# Antibody variants against an Amycolatopsis cupin

Our target is a cupin domain-containing protein from Amycolatopsis.

Target sequence: MSLVTLSEAPAIDNNNGFVFRPLAVPSRGSTELAIWQLEVAPGAKSERHTVSKEEVFLLRAGSISIEVGDEAHSPAVGDAVILPPETPLLLSNPGDEPAVLTVCTSRGIEGKLNGMVIAPPWAQ

Starting antibody Fv, numbered sequentially along each chain: VH: EVKLEESGAELVRPGASVTLSCAASGYSVTKHQMHWVKQPPVGGLEWIGTLNAKFGKKAYNQNFKGRATLTADKSSSTAYMELRSLTSEDSAVYYCTRGYGESAFSPFPHPLAYWGQGTSVTVSS VL: DIQMTQSPSSLSASLGGKVTITCQSSQDIYFLLGWYQHKPGKGPRLLIHYTSKLLPDIPSRFSGSGSGRDYSFSISNLEPEDTATYYCLQSGNSFATFGAGTKLELK

Computed backbone of the complex, before any changes:
Amino acid sequence: MSLVTLSEAPAIDNNNGFVFRPLAVPSRGSTELAIWQLEVAPGAKSERHTVSKEEVFLLRAGSISIEVGDEAHSPAVGDAVILPPETPLLLSNPGDEPAVLTVCTSRGIEGKLNGMVIAPPWAQ
Amino acid sequence: EVKLEESGAELVRPGASVTLSCAASGYSVTKHQMHWVKQPPVGGLEWIGTLNAKFGKKAYNQNFKGRATLTADKSSSTAYMELRSLTSEDSAVYYCTRGYGESAFSPFPHPLAYWGQGTSVTVSS
Amino acid sequence: DIQMTQSPSSLSASLGGKVTITCQSSQDIYFLLGWYQHKPGKGPRLLIHYTSKLLPDIPSRFSGSGSGRDYSFSISNLEPEDTATYYCLQSGNSFATFGAGTKLELK
Repeated sequence: MSLVTLSEAPAIDNNNGFVFRPLAVPSRGSTELAIWQLEVAPGAKSERHTVSKEEVFLLRAGSISIEVGDEAHSPAVGDAVILPPETPLLLSNPGDEPAVLTVCTSRGIEGKLNGMVIAPPWAQ
Repeated sequence: EVKLEESGAELVRPGASVTLSCAASGYSVTKHQMHWVKQPPVGGLEWIGTLNAKFGKKAYNQNFKGRATLTADKSSSTAYMELRSLTSEDSAVYYCTRGYGESAFSPFPHPLAYWGQGTSVTVSS
Repeated sequence: DIQMTQSPSSLSASLGGKVTITCQSSQDIYFLLGWYQHKPGKGPRLLIHYTSKLLPDIPSRFSGSGSGRDYSFSISNLEPEDTATYYCLQSGNSFATFGAGTKLELK
């Protein structure tokens, strides 16, 4: 399947201010990449964690703070932030409006948090 | 040290309501989602619902939607479950429980690792 | 809502033996499944999370596996303390669903 639509993407809402919409992921027809939309509610903040493969965060709307290792970034809409593998990540939306991101990575990415290895459902 | 302390046993009549409490110590109730689980005397554990007190977001098992209401009080760090229109099938032990991890804001789901001691509710005529 | 079908409902087994319990979900749950031990008078105890990851202090004779909709849990070298009811729990998407439970008794 060559065209995947956001309108048909299921929402994965963990009741925590983060909503993931799988887009170009293996269950929807990709073979090498995993790409999803991420919406981050005002005031939402992730736990600090690492991922097993490179991620790229493209800001599409709103504002976001992205910590990569010890460095904090506040990208403008249209900018990209590169997260290397095994590098601590923290996402937070300190603003009053939702942030919308496109997240791109390779198939098979896993997250690591507090010694737990997690296969994110939105990347499958 | 995370501790969840639940309210004491309840004896109630059919048709009444009950409100159970779960006092969280070692963290603020707004930092993690609080879940509630039913243990009937016969049968298995049943998840009731969850509240994210920071965002006011709730999710309920369909079997309890409309009968259960989850709330929290930030100042006392206490979560509450109101269960209405009680029948004998509601006689059970009710647990509050919290996920493993540090934040209600995590994008990752967390397994339920911290449990209260349970509150026994008996519904009898 | 996601349904979890747990089998069997009860087991009787001998000390030193092995048992296997299964859970099948109504849709893919992407490894977001935990296994719990529940004994009378106590709250449930988390043994395994994310399908196969043992919590600290849980003996390696407990194990889990699976993917997609089909998940398994095994106890080897059964000991008397393993007498309990065991549950699977899926916990993705802010909703959680227990399996019906498996009561294990040792002869």

Every structure and effect we discuss is a computed prediction, with no experimental test behind it.

## 1. Heavy-chain Phe55→Leu

We begin with heavy-chain Phe55→Leu, which comes out ahead in the prediction. Both side chains rest against the target's Asn16, Gly43 and Ala44 from CDR-H2, so the contacts alone don't explain the gain. Perhaps the smaller, more flexible leucine fits these loops more comfortably. This becomes the current lead.

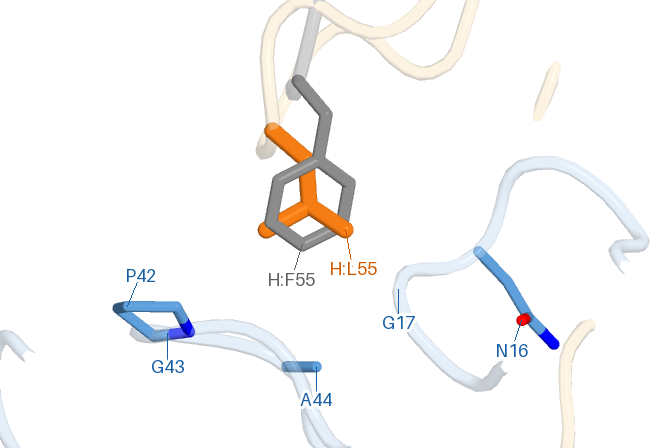
Heavy-chain Phe55→Leu near target Asn16, Gly43 and Ala44, with the old side chain gray, the new one orange and target residues blue. The close-ups each come from a single predicted structure, whose polar contacts are dashed; the text goes by what most predictions agree on, which may be fewer bonds.

## 2. Heavy-chain Pro107→Thr

Heavy-chain Pro107→Thr, in CDR-H3, is predicted to be neutral. Threonine keeps proline's backbone hydrogen bond to target Asn14, adds hydrogen bonds to Glu47 and touches Phe18 and Phe20. Other contacts come and go around it, and the additions bring no net advantage. Proline stays.

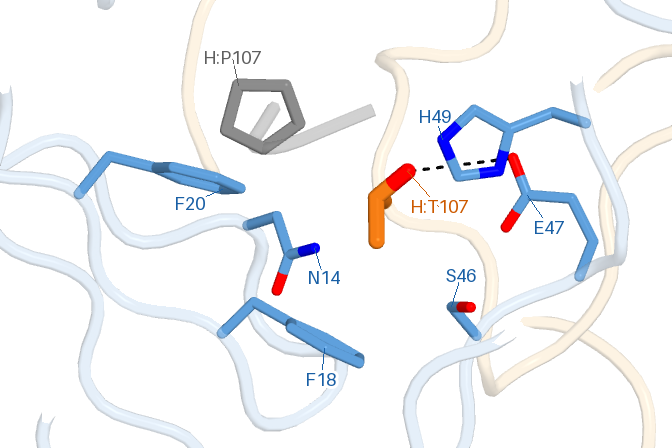
Heavy-chain Pro107→Thr among target Asn14, Phe18, Phe20 and Glu47, with the old binder overlaid on the new pose.

## 3. Light-chain Tyr30→Phe

With light-chain Tyr30→Phe, the modelled interaction is essentially unchanged. Either ring lies against target Pro121 and Gln124 from CDR-L1, suggesting that the hydroxyl contributes little. We keep tyrosine.

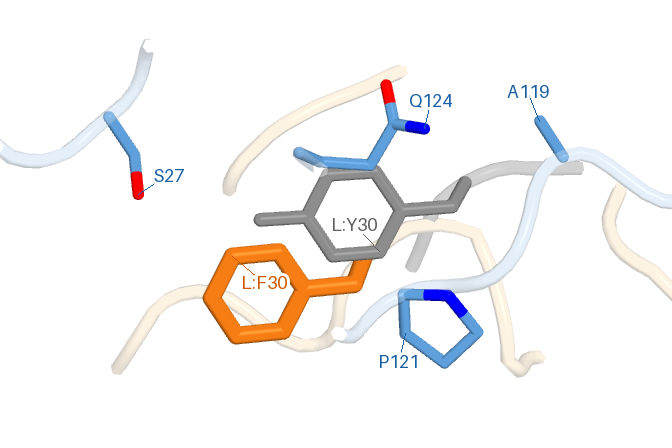
Light-chain Tyr30→Phe beside target Pro121 and Gln124.

## 4. Heavy-chain Asn52→Gly + Tyr100→Phe

Heavy-chain Asn52→Gly + Tyr100→Phe falls far behind the current lead in the prediction. Asn52, in CDR-H2, had hydrogen-bonded to the backbone of target Asn15, while Tyr100, in CDR-H3, lay against Met116. The variant cannot be placed reliably on the target. Glycine has no side chain to make that bond, a plausible cause, but we can't separate the two mutations. Neither is kept.

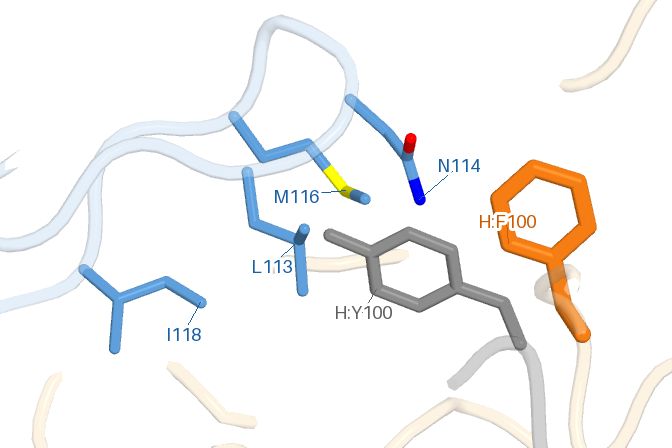
Heavy-chain Tyr100→Phe with target Leu113, Met116 and Ile118.

## 5. Heavy-chain His32→Tyr

Heavy-chain His32→Tyr is expected to leave affinity about where it is. This CDR-H1 histidine has no consistent target contact, whereas tyrosine reaches target Glu47 and hydrogen-bonds to it. A new bond to a carboxylate may only repay the cost of displacing its water. The current lead stands.

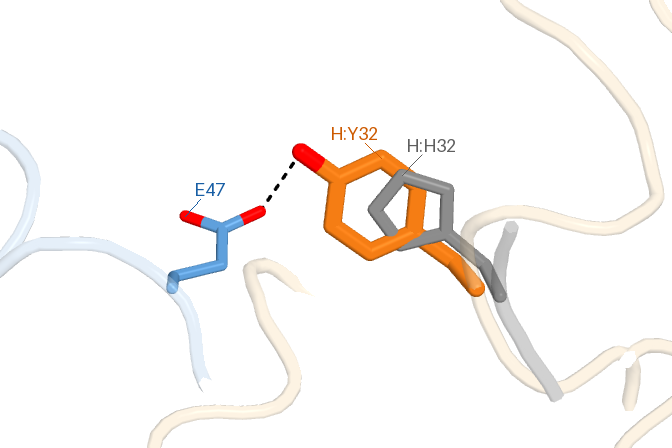
Heavy-chain His32→Tyr and target Glu47.

## 6. Light-chain Tyr30→Leu

The predicted effect of light-chain Tyr30→Leu is negative. Leucine gives up the contacts with target Pro121 and Gln124 and meets Ile12 instead. Recall that phenylalanine preserved them. Aromatic faces stack well on proline, so the ring seems to be what matters, and tyrosine stays.

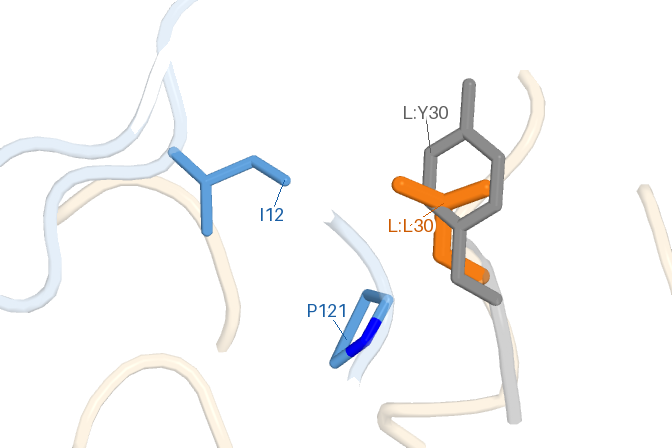
Light-chain Tyr30→Leu with target Ile12 and Pro121, the old binder overlaid on the new pose.

## 7. Heavy-chain Pro107→Leu

Heavy-chain Pro107→Leu comes out level with the current lead in the prediction. Leucine nestles against target Phe18, Phe20, Ser46 and His49, but the backbone hydrogen bond to Asn14 disappears. The hydrophobic contact may simply offset that loss, and we retain proline.

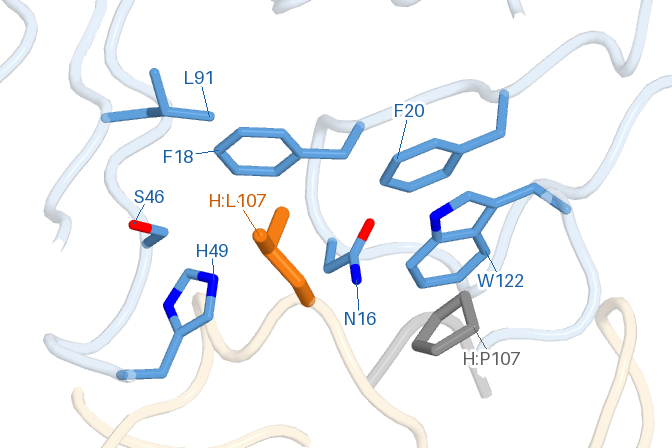
Heavy-chain Pro107→Leu near target Phe18, Phe20, Ser46 and His49, with the old binder overlaid on the new pose.

## 8. Heavy-chain His32→Lys + Leu55→Ala

Heavy-chain His32→Lys + Leu55→Ala is expected to reduce affinity. Lysine, like histidine, finds no stable partner. Alanine loses leucine's contacts with target Asn16, Gly43 and Ala44 and only grazes Asn15. Heavy-chain Gln33 and Lys57 also each lose a hydrogen bond to Asn15. Too little bulk at position 55 is a reasonable inference, though lysine may contribute. Both mutations are dropped.

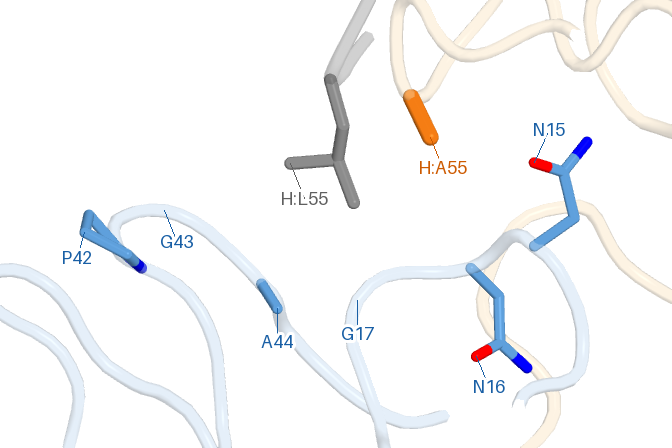
Heavy-chain Leu55→Ala near target Asn15, Asn16, Gly43 and Ala44.

## 9. Heavy-chain Gln33→Tyr + Pro107→Gly

Heavy-chain Gln33→Tyr + Pro107→Gly is predicted to be strongly deleterious, and no trustworthy binding arrangement emerges. In the current lead, Gln33 of CDR-H1 hydrogen-bonds to target Asn15 and to the backbone of both Asn14 and Asn15, while Pro107's backbone bonds to Asn14. A bulky ring could disrupt this network, and glycine could loosen CDR-H3. Either or both may be responsible, and neither goes forward.

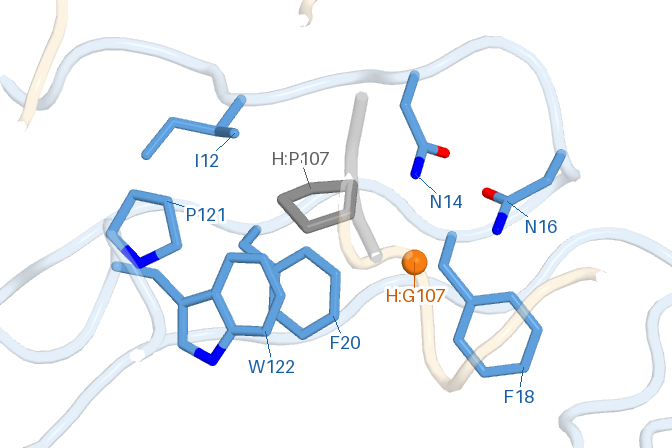
Heavy-chain Pro107→Gly with target Asn14, Asn16, Phe18 and Phe20.

## 10. Heavy-chain Gln33→Glu + Phe108→Tyr

The modelled interaction gets weaker with heavy-chain Gln33→Glu + Phe108→Tyr. In CDR-H3, Phe108 only brushes target Asn14 in the current lead, whereas tyrosine contacts His49, Leu113, Ile118, Pro120 and Trp122. Glutamate still bonds to Asn15 but loses both bonds to the target backbone. It lacks glutamine's amide donor, which could explain the setback, although neither mutation is tried alone. We keep neither.

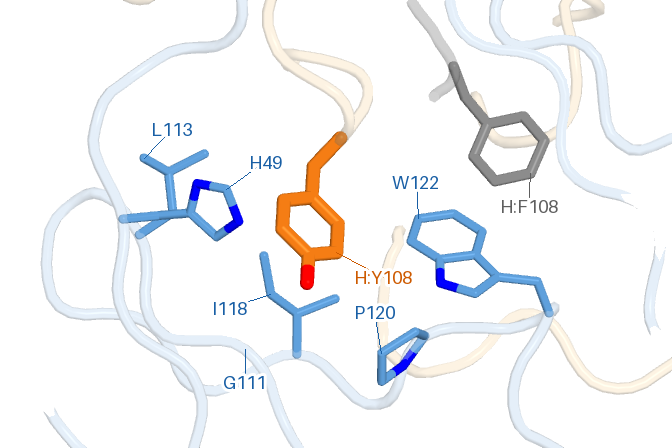
Heavy-chain Phe108→Tyr among target His49, Leu113, Ile118 and Trp122, with the old binder overlaid on the new pose.

## 11. Heavy-chain Pro107→Asn

Heavy-chain Pro107→Asn makes no appreciable predicted difference. Asparagine preserves the backbone bond to target Asn14, adds a hydrogen bond to Asn16 and touches Phe18 and Phe20. Taken with threonine and leucine, this suggests a position that tolerates varied chemistry without rewarding it. Proline remains.

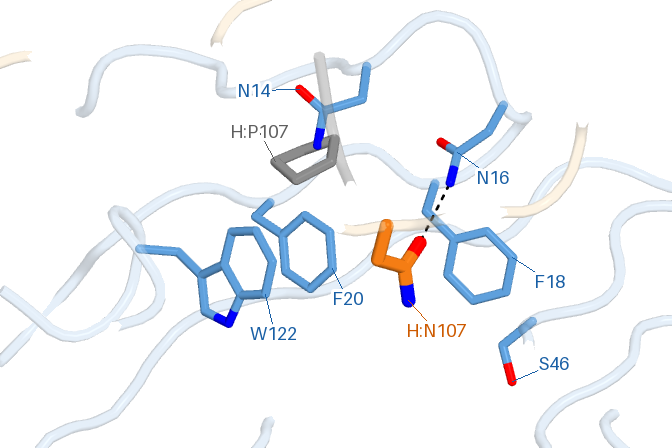
Heavy-chain Pro107→Asn near target Asn14, Asn16, Phe18 and Phe20, with the old binder overlaid on the new pose.

## 12. Heavy-chain His32→Glu

Heavy-chain His32→Glu is predicted to be neutral. Neither residue engages the target consistently, which may be why the negative charge is tolerated. Heavy-chain Tyr100 loses its contact with target Met116 without evident cost. The current lead is unchanged.

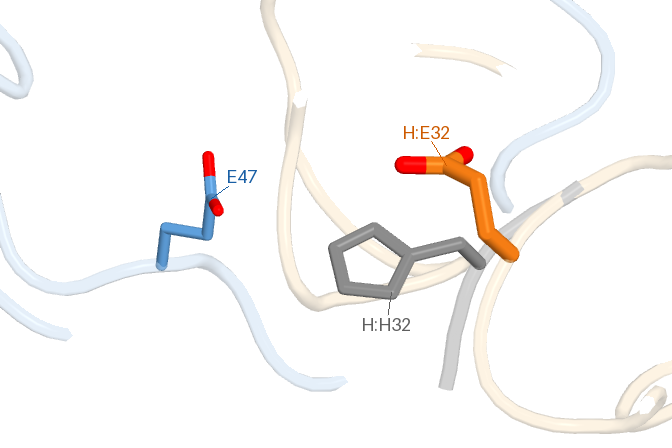
Heavy-chain His32→Glu and target Glu47.

## 13. Heavy-chain Lys54→Tyr + Lys58→Thr

Heavy-chain Lys54→Tyr + Lys58→Thr is expected to enhance affinity. Both positions lie in CDR-H2. Lys54 only skims target Gly43, while tyrosine hydrogen-bonds to its backbone. Position 58 stays in faint contact with target Asn15 either way. The new bond may help, as may shedding two charges with no evident partner, but we can't assign the credit. Both mutations enter the current lead.

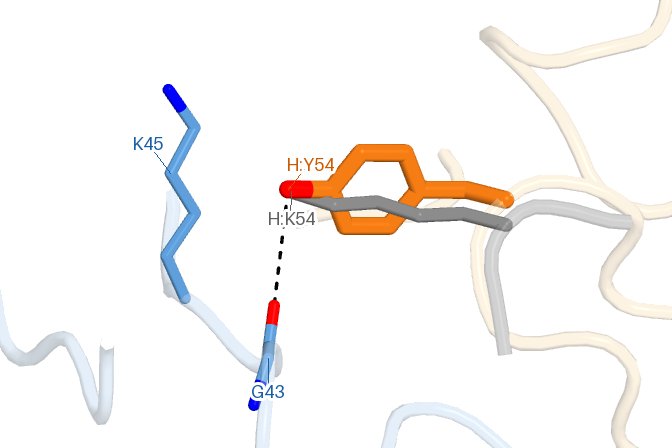
Heavy-chain Lys54→Tyr beside target Gly43 and Lys45.

## 14. Light-chain Asn93→Ile

For light-chain Asn93→Ile, the predicted effect is positive. The CDR-L3 asparagine makes only glancing contact with target Ala11 through Asn14. Isoleucine instead settles against Pro121, whose nonpolar ring probably suits a hydrophobic neighbor. Heavy-chain Phe105 loses its contact with target Lys45, yet the variant becomes the current lead.

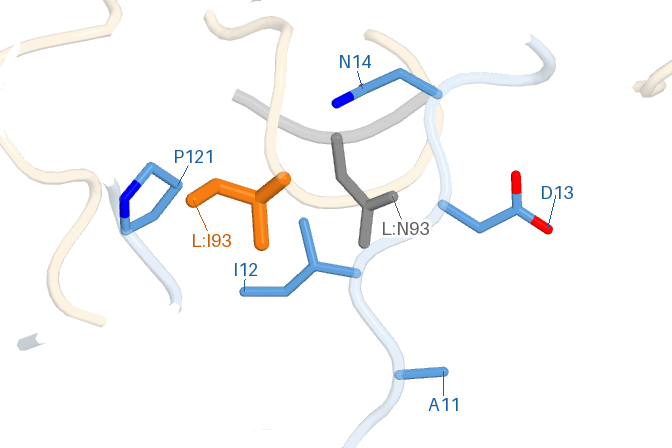
Light-chain Asn93→Ile with target Ala11 through Asn14 and Pro121.

## What this target wants

The best design overall carries heavy-chain Lys54→Tyr + Phe55→Leu + Lys58→Thr and light-chain Asn93→Ile. It comes out far ahead of the starting antibody in the prediction, with a confidently modelled interface.

Final sequence: VH: EVKLEESGAELVRPGASVTLSCAASGYSVTKHQMHWVKQPPVGGLEWIGTLNAYLGKTAYNQNFKGRATLTADKSSSTAYMELRSLTSEDSAVYYCTRGYGESAFSPFPHPLAYWGQGTSVTVSS VL: DIQMTQSPSSLSASLGGKVTITCQSSQDIYFLLGWYQHKPGKGPRLLIHYTSKLLPDIPSRFSGSGSGRDYSFSISNLEPEDTATYYCLQSGISFATFGAGTKLELK

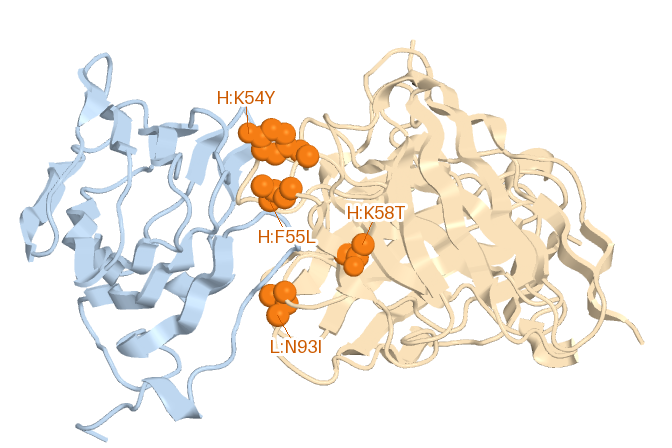
The final complex, with the target pale blue, the antibody pale orange and side chains that differ from the start as orange spheres.

So what do the predictions favor? At the target's Asn14–Asn15 loop, they favor neutral amides that can donate hydrogen bonds: heavy-chain Gln33 and Asn52, supported by the backbones of heavy-chain Lys57 and light-chain Gly92. Beside target Asn16 and Ala44, they prefer a medium-sized aliphatic residue, heavy-chain Leu55, with heavy-chain Tyr54 bonding to the target's Gly43 backbone.

Around target Pro121, they favor nonpolar surface: an aromatic ring at light-chain position 30 and isoleucine at 93, alongside light-chain Leu32. Heavy-chain Phe108 and light-chain His49 and Tyr50 cover the target's hydrophobic Leu113, Met116 and Ile118, though their individual contributions remain untested.

Extra contacts at heavy-chain positions 32 and 107 bring no predicted gain. The predictions argue against losing the ring at light-chain position 30. More tentatively, since the evidence comes from paired mutations, they argue against shrinking heavy-chain Leu55 to alanine or replacing the amides at heavy-chain positions 33 and 52.